# Designing a binder for RNA 2',3'-cyclic phosphodiesterase

The target is RNA 2',3'-cyclic phosphodiesterase from Gammaproteobacteria.

Target sequence: MVVSGKHRLFFALVPDQAVRRQVHDVQQLLGIDGRAVGPANLHVTLAFLGMQDAAAIPRISAVASGLSFEPCRVVLDHLGVFGRGSVLWLGAGAIPAALQNFQQALVAALMAAGIGHDPKPWKLHLTLYRRLRNPPPRLGSVAIEWRLTGFDLIESVGAKNGVEYHSIGHWDAAG

Starting binder sequence: MSEAEEFLEEVLEFAENEEEYRRLKESVTQDIIEEVKEQYGDIEDDGEMGLYTLRQMIAERKAQ

Predicted complex (target, then binder):
């Protein structure tokens, strides 16, 4: 049986070990009845690409290589929920202009290259928990500083215990 | 609740709010549910990517 060469792809900001540890501390402090996102899967999505043929990957990578990522710093200090309250995420009260402009440029470049994009406006969020059964408790002040130095192209693959996210491309900040 | 409906609810937990949840649920058709399930049904915990695909398929159907 021949399996399709389709790849589930998205562009993302991937936290380093220090940020992952701080997010883990927040997850532990919350200690809520839900499904915590594992450290290897923590991310902020920049753009979903959906199912893509392997033949499209060089073109997708070329789009990313044509962009310039300016180093910046975001502070994750806002808790929010999606849906009917079952997905809890960390966001930022203030998004650096450089990051907002980069995300917009990424989307524009993908569109110019004829690559599909989610039509919904971008909302910066890092998912902490899903499948919450109860409203999350109020958390005091939270502030996780995250120095952003680049972005990744991520492939989503199935695994025994859920999903695995694998970086298949990485672009560092210019200069 | 059927397997397809259960899968759809896993995807829809990433809808931003009740209004988007209702709008998507009203717009989705059985063929869209089955297609998203075929692409993502073997991958637990990838519901956000499933939602992206669901929105894209709904938008494509409306444009036809």
């Amino acid at each position: 049986m021949v399996v399709s060469g389709k790849h589930r792809l998205f562009f993302a900001l991937v936290p380093d070990q220090a940020v992952r540890r701080q997010v883990h501390d927040v997850q532990q402090l919350l200690g809520i009845d839900g499904r915590a996102v594992g450290p290897a899967n923590l991310h902020v999505t920049l753009a979903f690409l959906g199912m893509q043929d392997a033949a499209a990957i060089p073109r997708i990578s070329a789009v990313a290589s044509g962009l310039s990522f300016e180093p910046c710093r975001v502070v994750l200090d806002h808790l929010g929920v999606f849906g009917r309250g079952s997905v809890l995420w960390l966001g930022a009260g203030a998004i650096p202009a450089a990051l907002q402009n980069f995300q917009q440029a990424l989307v524009a470049a993908l569109m110019a290259a004829g690559i599909g994009h989610d039509p919904k406006p971008w909302k910066l969020h890092l998912t902490l928990y899903r499948r919450l059964r109860n409203p999350p408790p109020r958390l005091g002040s939270v502030a996780i500083e995250w120095r952003l130095t680049g972005f990744d192209l991520i492939e989503s693959v199935g695994a025994k215990n859920g999903v695995e996210y694998h970086s298949i491309g990485h672009w560092d900040a210019a200069g | 609740m059927s397997e397809a409906e259960e899968f759809l609810e896993e995807v829809l937990e990433f809808a931003e709010n009740e209004e988007e949840y209702r709008r998507l649920k009203e717009s989705v058709t059985q063929d869209i549910i089955e297609e998203v399930k075929e692409q993502y049904g073997d991958i637990e915990d990838d519901g956000e990517m499933g939602l992206y695909t669901l929105r894209q398929m709904i938008a494509e159907r409306k444009a036809q």

Every structure and every binding effect described here was computed, not measured.

## 1. p.Asn17Phe, p.Glu44Lys and p.Tyr52Glu

The first step combined p.Asn17Phe and p.Glu44Lys, both in loops, with p.Tyr52Glu on helix 4. Scoring of the trio against the target placed it, as a prediction, far below the running best, which remained the starting design. There, Tyr52 packed on the target's Phe48, Leu49, Gly50, His117 and Asp118, and its side chain hydrogen-bonded to the backbone of the last two. Glu44 formed salt bridges with the target's Arg35 and Arg131, while Asn17 made little contact. The variant's own pose was too uncertain to read. One plausible factor is that Lys44 brought positive charge towards two arginines.

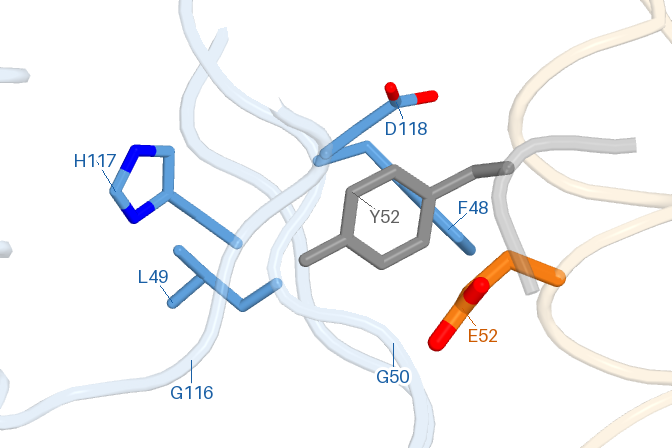
Close-up of p.Tyr52Glu, with the old side chain in gray, the new one in orange and the target's Phe48, Leu49, Gly50, His117 and Asp118 in blue. Here and below, any dashes link polar atoms that lie close in one sampled model; the text goes by what most predictions agree on, which may be fewer bonds.

## 2. p.Phe14Leu and p.Glu48Met

This step paired p.Phe14Leu on helix 1 with p.Glu48Met on helix 4. Once both mutations were considered, binding to the target was expected to decrease relative to the running best, which stayed unchanged. Phe14 had packed on the target's Val87 and Arg130; Glu48 had packed on the target's Phe48 and hydrogen-bonded to His125. No trustworthy placement emerged for the replacements. Methionine lacks glutamate's charged, hydrogen-bonding group, which may have mattered beside His125, but the two changes were not separated.

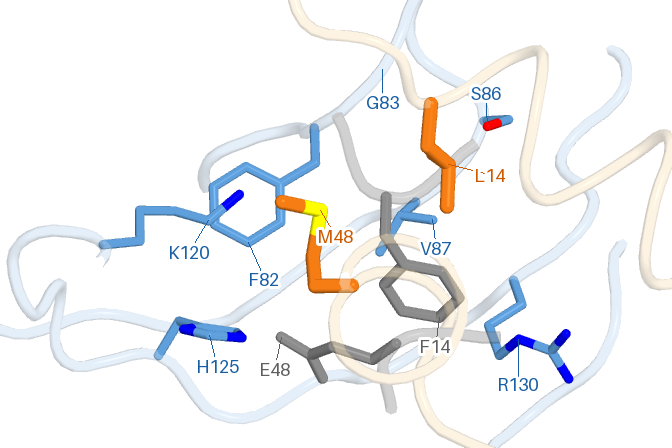
Close-up of p.Phe14Leu and p.Glu48Met near the target's Val87, His125 and Arg130.

## 3. p.Glu10Val and p.Glu13Arg

Consider p.Glu10Val with p.Glu13Arg, both on helix 1, a pair predicted to worsen binding by a large margin. The running best was kept. In it, Glu10 formed a salt bridge with the target's Arg131, while Glu13 bridged Arg130, hydrogen-bonded to Ser86 and packed on Val87. The new contacts could not be modelled with confidence. Arg13 would bring positive charge towards the target's Arg130, a likely source of repulsion.

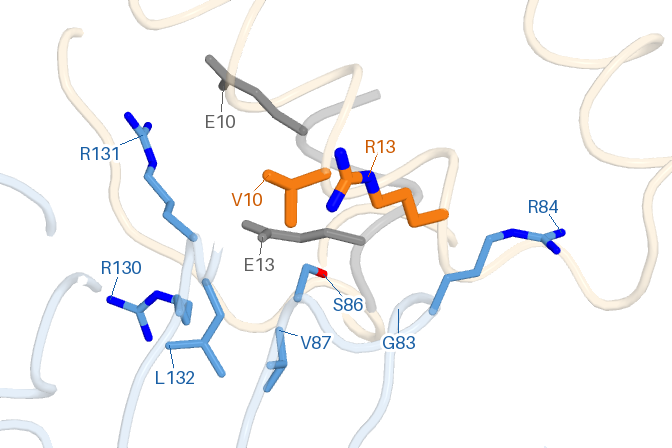
Close-up of p.Glu13Arg and p.Glu10Val near the target's Ser86, Val87, Arg130 and Arg131.

## 4. p.Glu20Asn and p.Tyr21Phe

Next came two neighbours on helix 2, p.Glu20Asn and p.Tyr21Phe. In the model's prediction, they rendered the binder much less sticky toward the target, so neither was carried forward. Glu20 had packed on the target's Lys120 and formed a salt bridge with it; Tyr21 had packed on Arg84. The altered interface was not resolved reliably. Asparagine carries no charge, so it could not have replaced the salt bridge to Lys120, which may be part of the explanation.

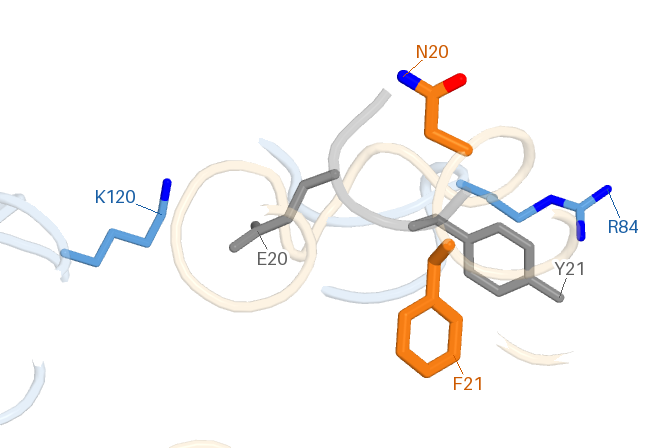
Close-up of p.Tyr21Phe and p.Glu20Asn near the target's Arg84 and Lys120, with the variant laid onto the earlier design's pose.

## 5. p.Phe14Leu and p.Glu16Gln

Here p.Phe14Leu returned, this time with p.Glu16Gln in the loop after helix 1. Scoring of the pair against the target put its predicted binding far below the running best, which stood. Glu16 had formed a salt bridge with the target's Lys120, packed on Phe82 and Lys120, and shared a backbone-to-backbone hydrogen bond with Gly83. Phe14 had packed on Val87 and Arg130. The variant's contacts remained unclear. Glutamine is close to glutamate in size but neutral, so the lost charge is a reasonable suspect.

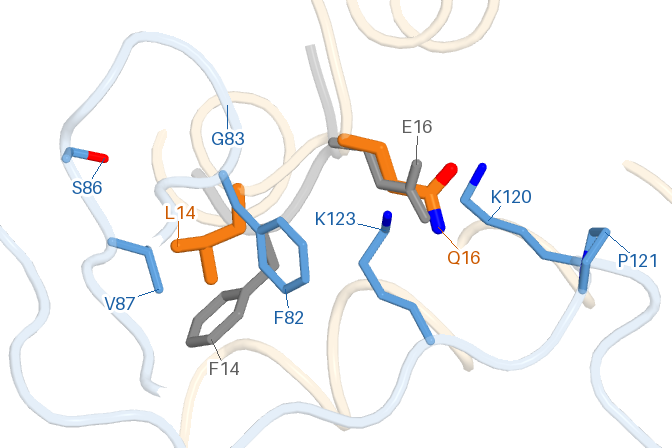
Close-up of p.Glu16Gln and p.Phe14Leu near the target's Phe82, Gly83, Val87 and Lys120, with the variant laid onto the earlier design's pose.

## 6. p.Glu10Asp, p.Tyr40Met and p.Tyr52Phe

This step joined p.Glu10Asp on helix 1, p.Tyr40Met on helix 3 and p.Tyr52Phe on helix 4. With all three considered, binding to the target was expected to increase relative to the running best, and the trio was carried forward. Asp10 kept the salt bridge with the target's Arg131. Met40 still packed on Arg8, adding contact with Met51 and a hydrogen bond from its own backbone to Arg8. Phe52 lost its predecessor's hydrogen bonds to the backbone of His117 and Asp118 but retained all its packing. The aromatic ring may therefore matter more here than the hydroxyl, although the gain belongs to the trio.

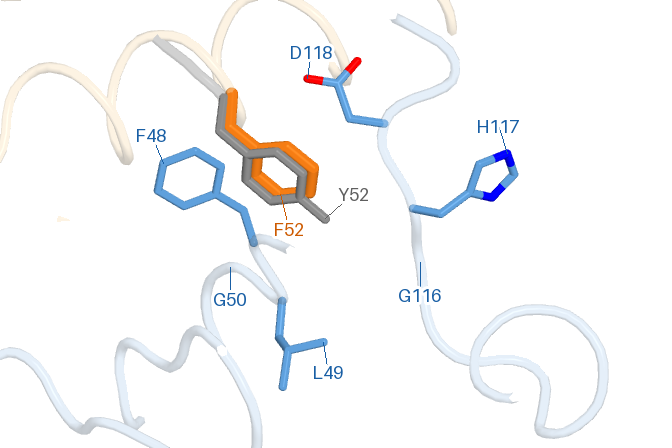
Close-up of p.Tyr52Phe near the target's Phe48, Leu49, Gly50, His117 and Asp118.

## 7. p.Met40Lys, p.Glu48His and p.Phe52Val

Consider p.Met40Lys on helix 3 with p.Glu48His and p.Phe52Val on helix 4, a set predicted to worsen binding greatly. The running best from step 6 was retained. Lys40 still packed on the target's Arg8, but set a like charge near it and lost the contact with Met51. His48 packed on Phe48 and His125 without the former hydrogen bond to His125. Val52 touched only Phe48 and Asp118, having lost Leu49, Gly50 and His117; its smaller, non-aromatic side chain probably covered less of the surface.

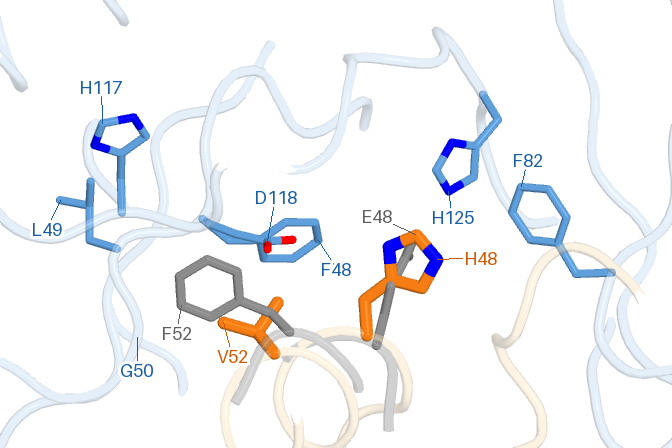
Close-up of p.Phe52Val and p.Glu48His near the target's Phe48, Leu49, Gly50, His117, Asp118 and His125.

## 8. p.Phe14Trp, p.Glu16Gln and p.Glu48Tyr

The mutations were p.Phe14Trp on helix 1, p.Glu16Gln in the following loop and p.Glu48Tyr on helix 4. In the model's prediction, they rendered the binder far less sticky toward the target, and the running best stayed put. Trp14 kept contact with the target's Arg130 but lost Phe82 and Val87. Gln16 packed on Phe82 and Lys120 without a salt bridge. Tyr48 packed on Phe48, Phe82 and His125, giving up the hydrogen bond to His125. Tryptophan's bulk may have fitted poorly where phenylalanine had reached three residues.

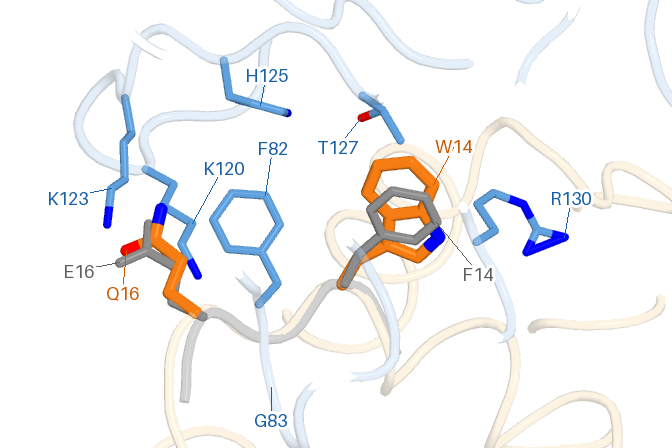
Close-up of p.Glu16Gln and p.Phe14Trp near the target's Phe82, Lys120, Lys123 and Arg130.

## 9. p.Tyr21Pro and p.Glu44Asp

This step placed p.Tyr21Pro on helix 2 and p.Glu44Asp in the loop before helix 4. Scoring of the pair against the target set its predicted binding below the running best, which was kept. Asp44 preserved the salt bridge with the target's Arg35 and gained several contacts, including a side-chain hydrogen bond to the backbone of Val163. Pro21, by contrast, lost Tyr21's packing on Arg84. Proline often disturbs helices, which might have outweighed those gains, but the contacts do not settle it.

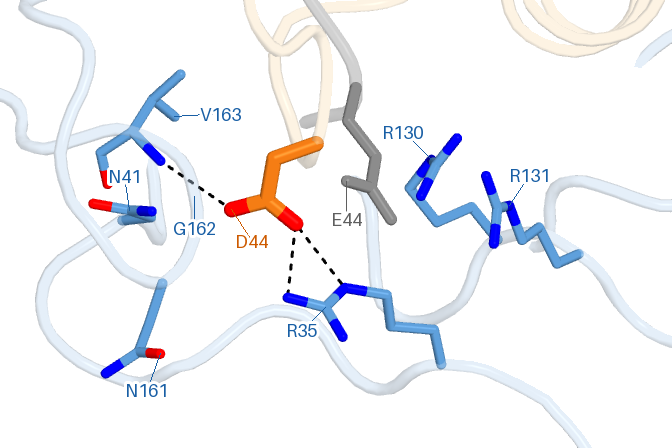
Close-up of p.Glu44Asp near the target's Arg35, Arg130, Gly162 and Val163.

## 10. p.Asp10Lys, p.Glu13Asp and p.Phe52Ile

Two mutations fell on helix 1, p.Asp10Lys and p.Glu13Asp, and one on helix 4, p.Phe52Ile. Together they were expected to decrease binding to the target strongly relative to the running best, which was unchanged. Lys10 lost the salt bridge with the target's Arg131, as its positive charge would suggest. Asp13 kept the hydrogen bond to Ser86 but no longer packed on Val87. Ile52 held on to Phe48 and Asp118 while losing Leu49, Gly50 and His117. The separate costs are unknown.

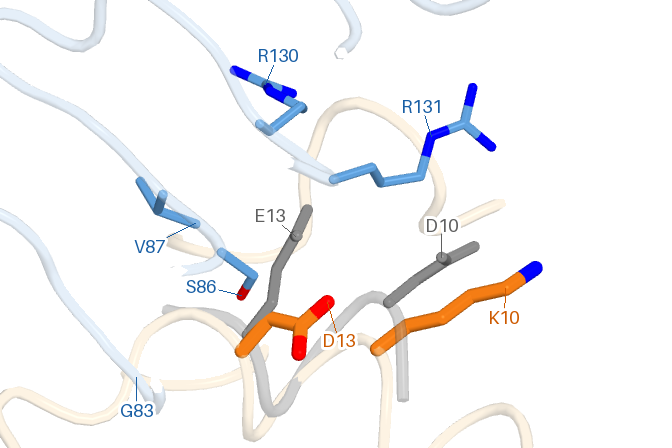
Close-up of p.Glu13Asp and p.Asp10Lys near the target's Ser86, Val87, Arg130 and Arg131.

## 11. p.Leu12Arg and p.Asp45Tyr

Consider p.Leu12Arg on helix 1 with p.Asp45Tyr in the loop before helix 4, a pair predicted to worsen binding by a wide margin. The running best survived. Leu12 had no steady contact with the target, whereas Asp45 formed salt bridges with Arg35 and Arg130 and also packed on Gly162. The variant yielded no pose worth interpreting. Tyrosine is normally uncharged, so it could not have replaced those salt bridges, a probable part of the cost.

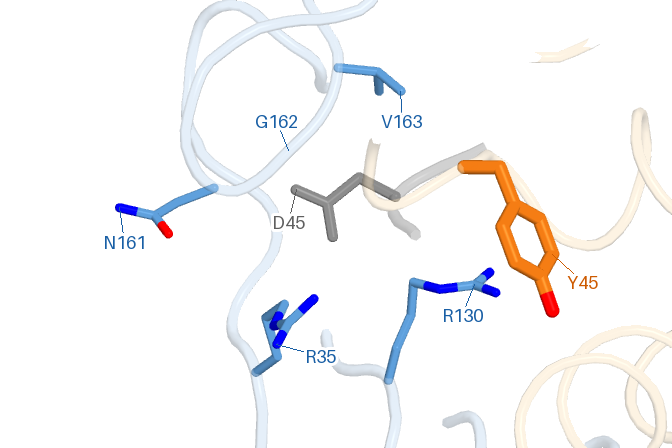
Close-up of p.Asp45Tyr near the target's Arg35, Arg130, Gly162 and Val163.

## 12. p.Glu16Gln, p.Glu18Lys and p.Asp46Glu

The mutations were p.Glu16Gln in a loop, p.Glu18Lys on helix 2 and p.Asp46Glu in the loop before helix 4. In the model's prediction, they left the binder much less sticky toward the target, and none was adopted. Gln16 lost the salt bridge with the target's Lys120, and Lys18 lost the one with Arg84. Glu46 exchanged a salt bridge with Arg8, hydrogen bonds to Ser156 and Tyr165 and packing on Val163 for a single salt bridge with Arg130. Its extra length may have spoiled the earlier fit.

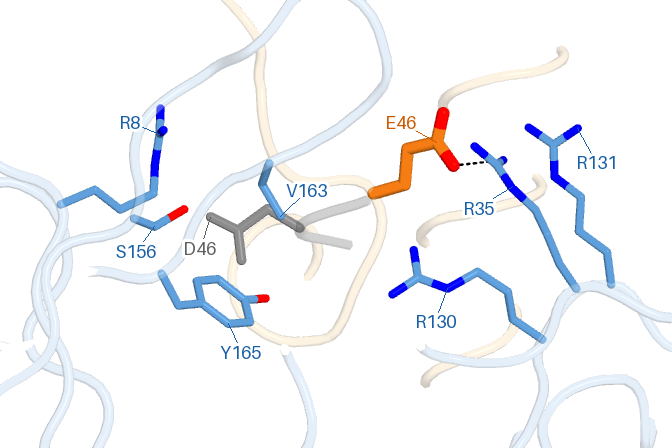
Close-up of p.Asp46Glu near the target's Arg8, Arg130, Ser156, Val163 and Tyr165.

## 13. p.Phe14Met and p.Glu48Asp

This step set p.Phe14Met on helix 1 beside p.Glu48Asp on helix 4. Scoring of the pair against the target placed its predicted binding far below the running best, which remained. Yet Met14 still packed on the target's Phe82, Val87 and Arg130, and Asp48 still packed on Phe48 and hydrogen-bonded to His125. Elsewhere, Asp45 lost its salt bridge with Arg130 and Glu13 a hydrogen bond to the backbone of Arg131. The contacts at the mutated positions do not explain so large a drop.

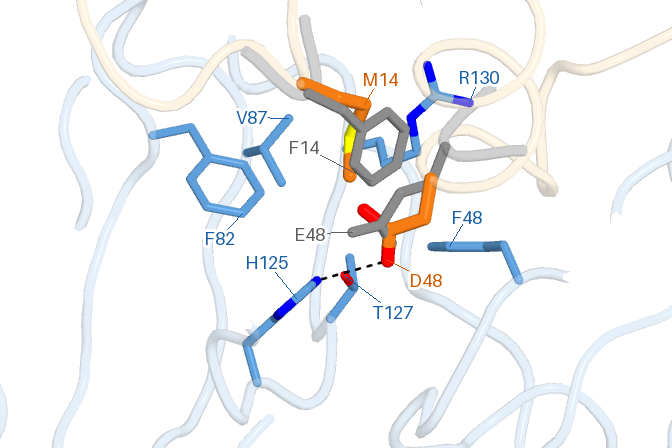
Close-up of p.Phe14Met and p.Glu48Asp near the target's Phe48, Phe82, Val87, His125 and Arg130.

## 14. p.Met49Thr and p.Phe52Ser

Both mutations, p.Met49Thr and p.Phe52Ser, lay on helix 4. Once they were considered, binding to the target was expected to fall far below that of the running best, which was retained. Thr49 packed only on the target's Phe10 and Phe48, losing Arg8, Leu9 and Gly50. Ser52 gained a hydrogen bond to Asp118 but lost Leu49, Gly50 and His117. Two small side chains probably buried too little surface for that one polar contact to compensate.

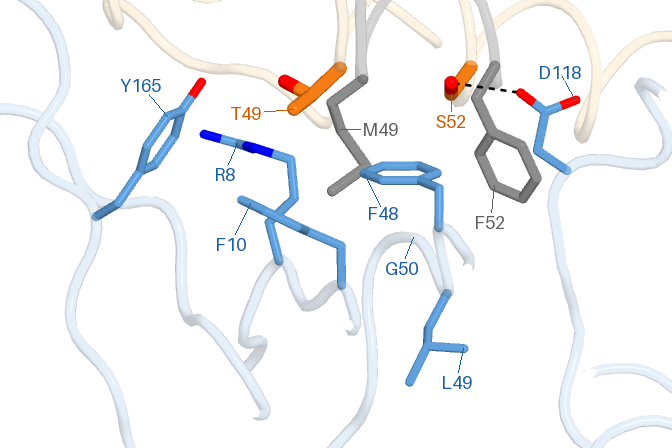
Close-up of p.Met49Thr and p.Phe52Ser near the target's Arg8, Phe10, Phe48, Gly50 and Asp118.

## 15. p.Glu16Gln and p.Glu48Lys

Consider p.Glu16Gln in its loop with p.Glu48Lys on helix 4, a pair predicted to worsen binding severely. The running best did not change. Gln16 packed on the target's Phe82 and shared a backbone-to-backbone hydrogen bond with Gly83, but neutral as it is, it made no salt bridge with Lys120. Lys48 still packed on Phe48 and hydrogen-bonded to His43 instead of His125. Nearby, Met49 lost Leu9, Phe10 and Gly50. Which mutation cost more is unresolved.

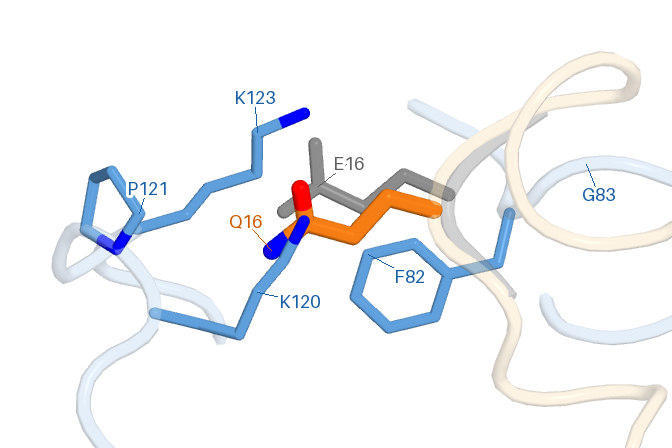
Close-up of p.Glu16Gln near the target's Phe82, Gly83, Lys120 and Lys123.

## 16. p.Ala15Glu and p.Met49Ile

Here p.Ala15Glu, in the loop after helix 1, accompanied p.Met49Ile on helix 4. In the model's prediction, the binder became far less sticky toward the target, and the running best was kept. Ala15 had shared a backbone-to-backbone hydrogen bond with the target's Gly83; Met49 had packed on Arg8, Leu9, Phe10, Phe48 and Gly50. The replacement contacts could not be determined. Isoleucine branches close to the backbone and may have covered those five residues less well.

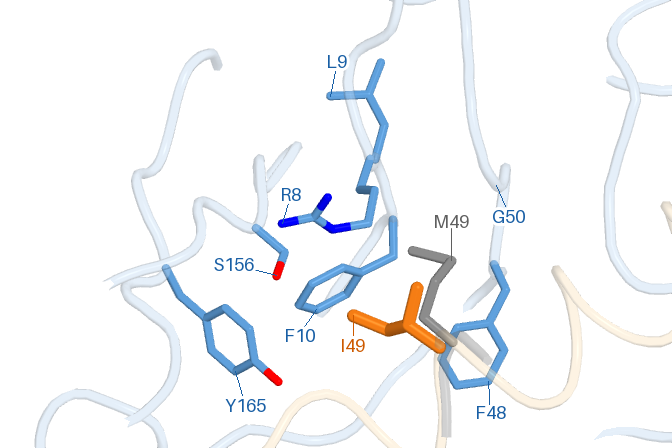
Close-up of p.Met49Ile near the target's Arg8, Leu9, Phe10, Phe48 and Gly50.

## 17. p.Ile43Ala and p.Met49Tyr

This step combined p.Ile43Ala, in the loop after helix 3, with p.Met49Tyr on helix 4. Scoring of the pair against the target placed its predicted binding above the running best, and both mutations were carried forward. Tyr49 kept all five of Met49's packing partners, and its side chain added hydrogen bonds to the backbone of the target's Leu9 and Gly50. Ala43 packed on Arg8, where Ile43 had made only slight contact. Asp42 also gained a salt bridge with Arg8. Tyrosine's mix of aromatic ring and polar hydroxyl plausibly suits this spot, though the pair shares the credit.

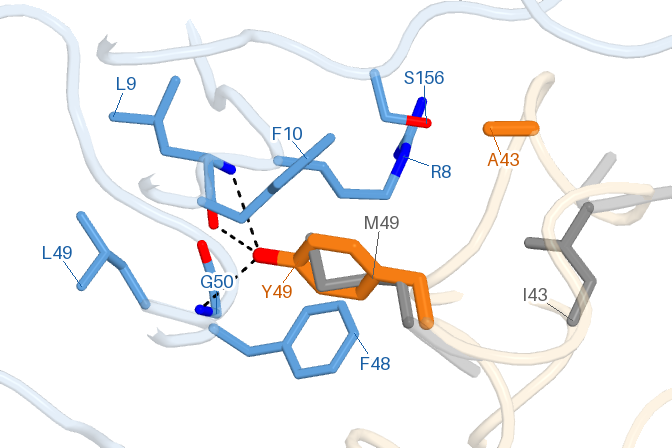
Close-up of p.Met49Tyr and p.Ile43Ala near the target's Arg8, Leu9, Phe10, Phe48 and Gly50.

## 18. p.Asn17Asp, p.Glu18Pro and p.Gln39Glu

The mutations were p.Asn17Asp in a loop, p.Glu18Pro at helix 2 and p.Gln39Glu on helix 3. With them in place, binding to the target was expected to stay about level with the running best, which was retained. Asp17 made only slight contact with the target's Gly83, as Asn17 had, while Pro18 packed on it. Glu39 kept its backbone hydrogen bond to Arg8 and added packing on Met51. Asp42, however, lost its salt bridge with Arg8. Small gains and losses may have cancelled.

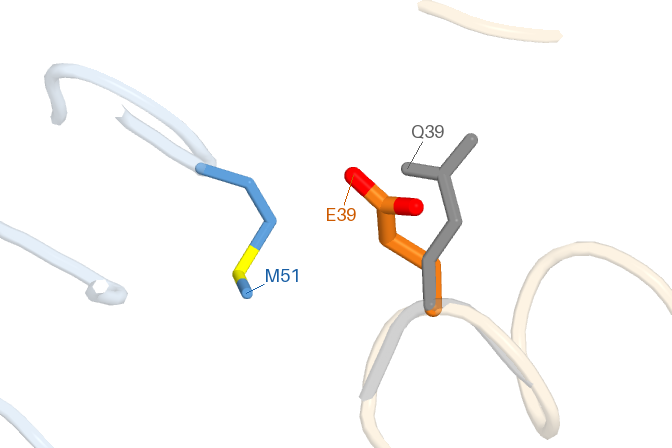
Close-up of p.Gln39Glu near the target's Met51.

## 19. p.Glu13Gly, p.Gln30Glu and p.Gln39Glu

Consider p.Glu13Gly on helix 1 with p.Gln30Glu and p.Gln39Glu on helix 3, a set predicted to leave binding roughly as it was. The running best was kept. Gly13 gave up the salt bridge with the target's Arg130, the hydrogen bond to Ser86 and the packing on Val87, gaining a backbone-to-backbone hydrogen bond with Gly83. Residue 30 had no steady contact before or after. Asp10 gained a salt bridge with Arg130, which may have offset part of the loss.

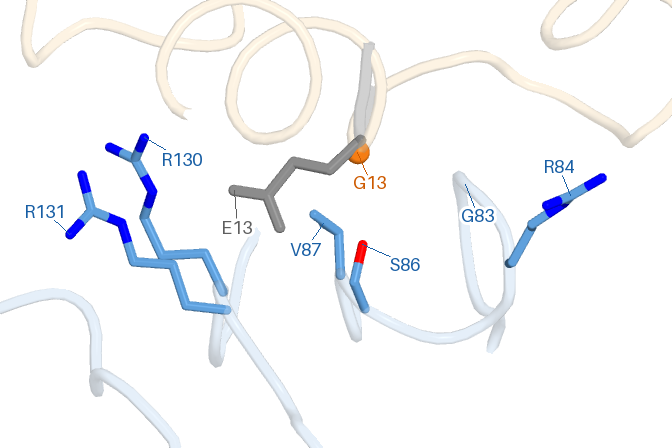
Close-up of p.Glu13Gly near the target's Gly83, Ser86, Val87, Arg130 and Arg131.

## The final design

The overall best was the design from step 17, carrying p.Glu10Asp, p.Tyr40Met, p.Ile43Ala, p.Met49Tyr and p.Tyr52Phe. Its predicted binding was far better than that of the start.

Final binder sequence: MSEAEEFLEDVLEFAENEEEYRRLKESVTQDIIEEVKEQMGDAEDDGEYGLFTLRQMIAERKAQ

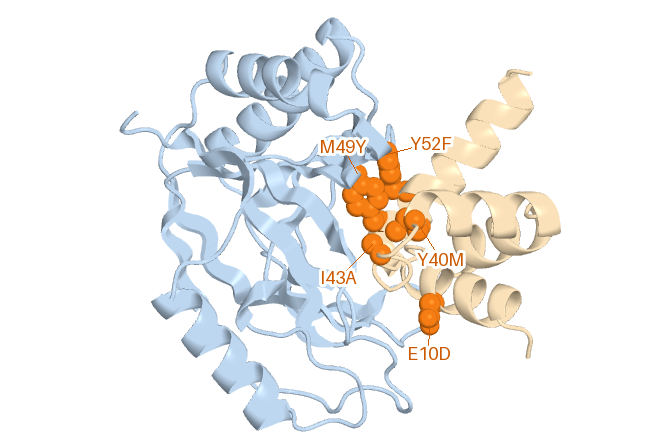
The whole final complex, with the target in pale blue, the binder in pale orange and the side chains that differ from the start as orange spheres.

## What this target wants from a binder

Mutations always came in groups, so these lessons are what the predictions favor, not proof for single residues.

On helix 4, the predictions favor a large aromatic at position 52: Tyr and Phe served, while Glu, Val, Ile and Ser all appeared in much weaker variants. Position 49 favors broad packing on the target's Arg8, Leu9, Phe10, Phe48 and Gly50, with Tyr adding hydrogen bonds; Thr and Ile fared badly in their groups. Glu48 is best kept, although the failure of the Asp variant remains unexplained.

The target's arginines and Lys120 favor acidic partners: Asp10, Glu16, Asp45 and Asp46 in the final design. Gln16 appeared in four much weaker variants, always with company. Not every acid is essential, since a group containing Gly13 held level. Phe14 is also worth keeping, as Leu, Trp and Met never appeared in an improved design. Position 39 tolerated Gln or Glu.

What to avoid is positive charge facing the target's arginines, as with Lys10 or Lys40, and small or branched side chains at positions 49 and 52.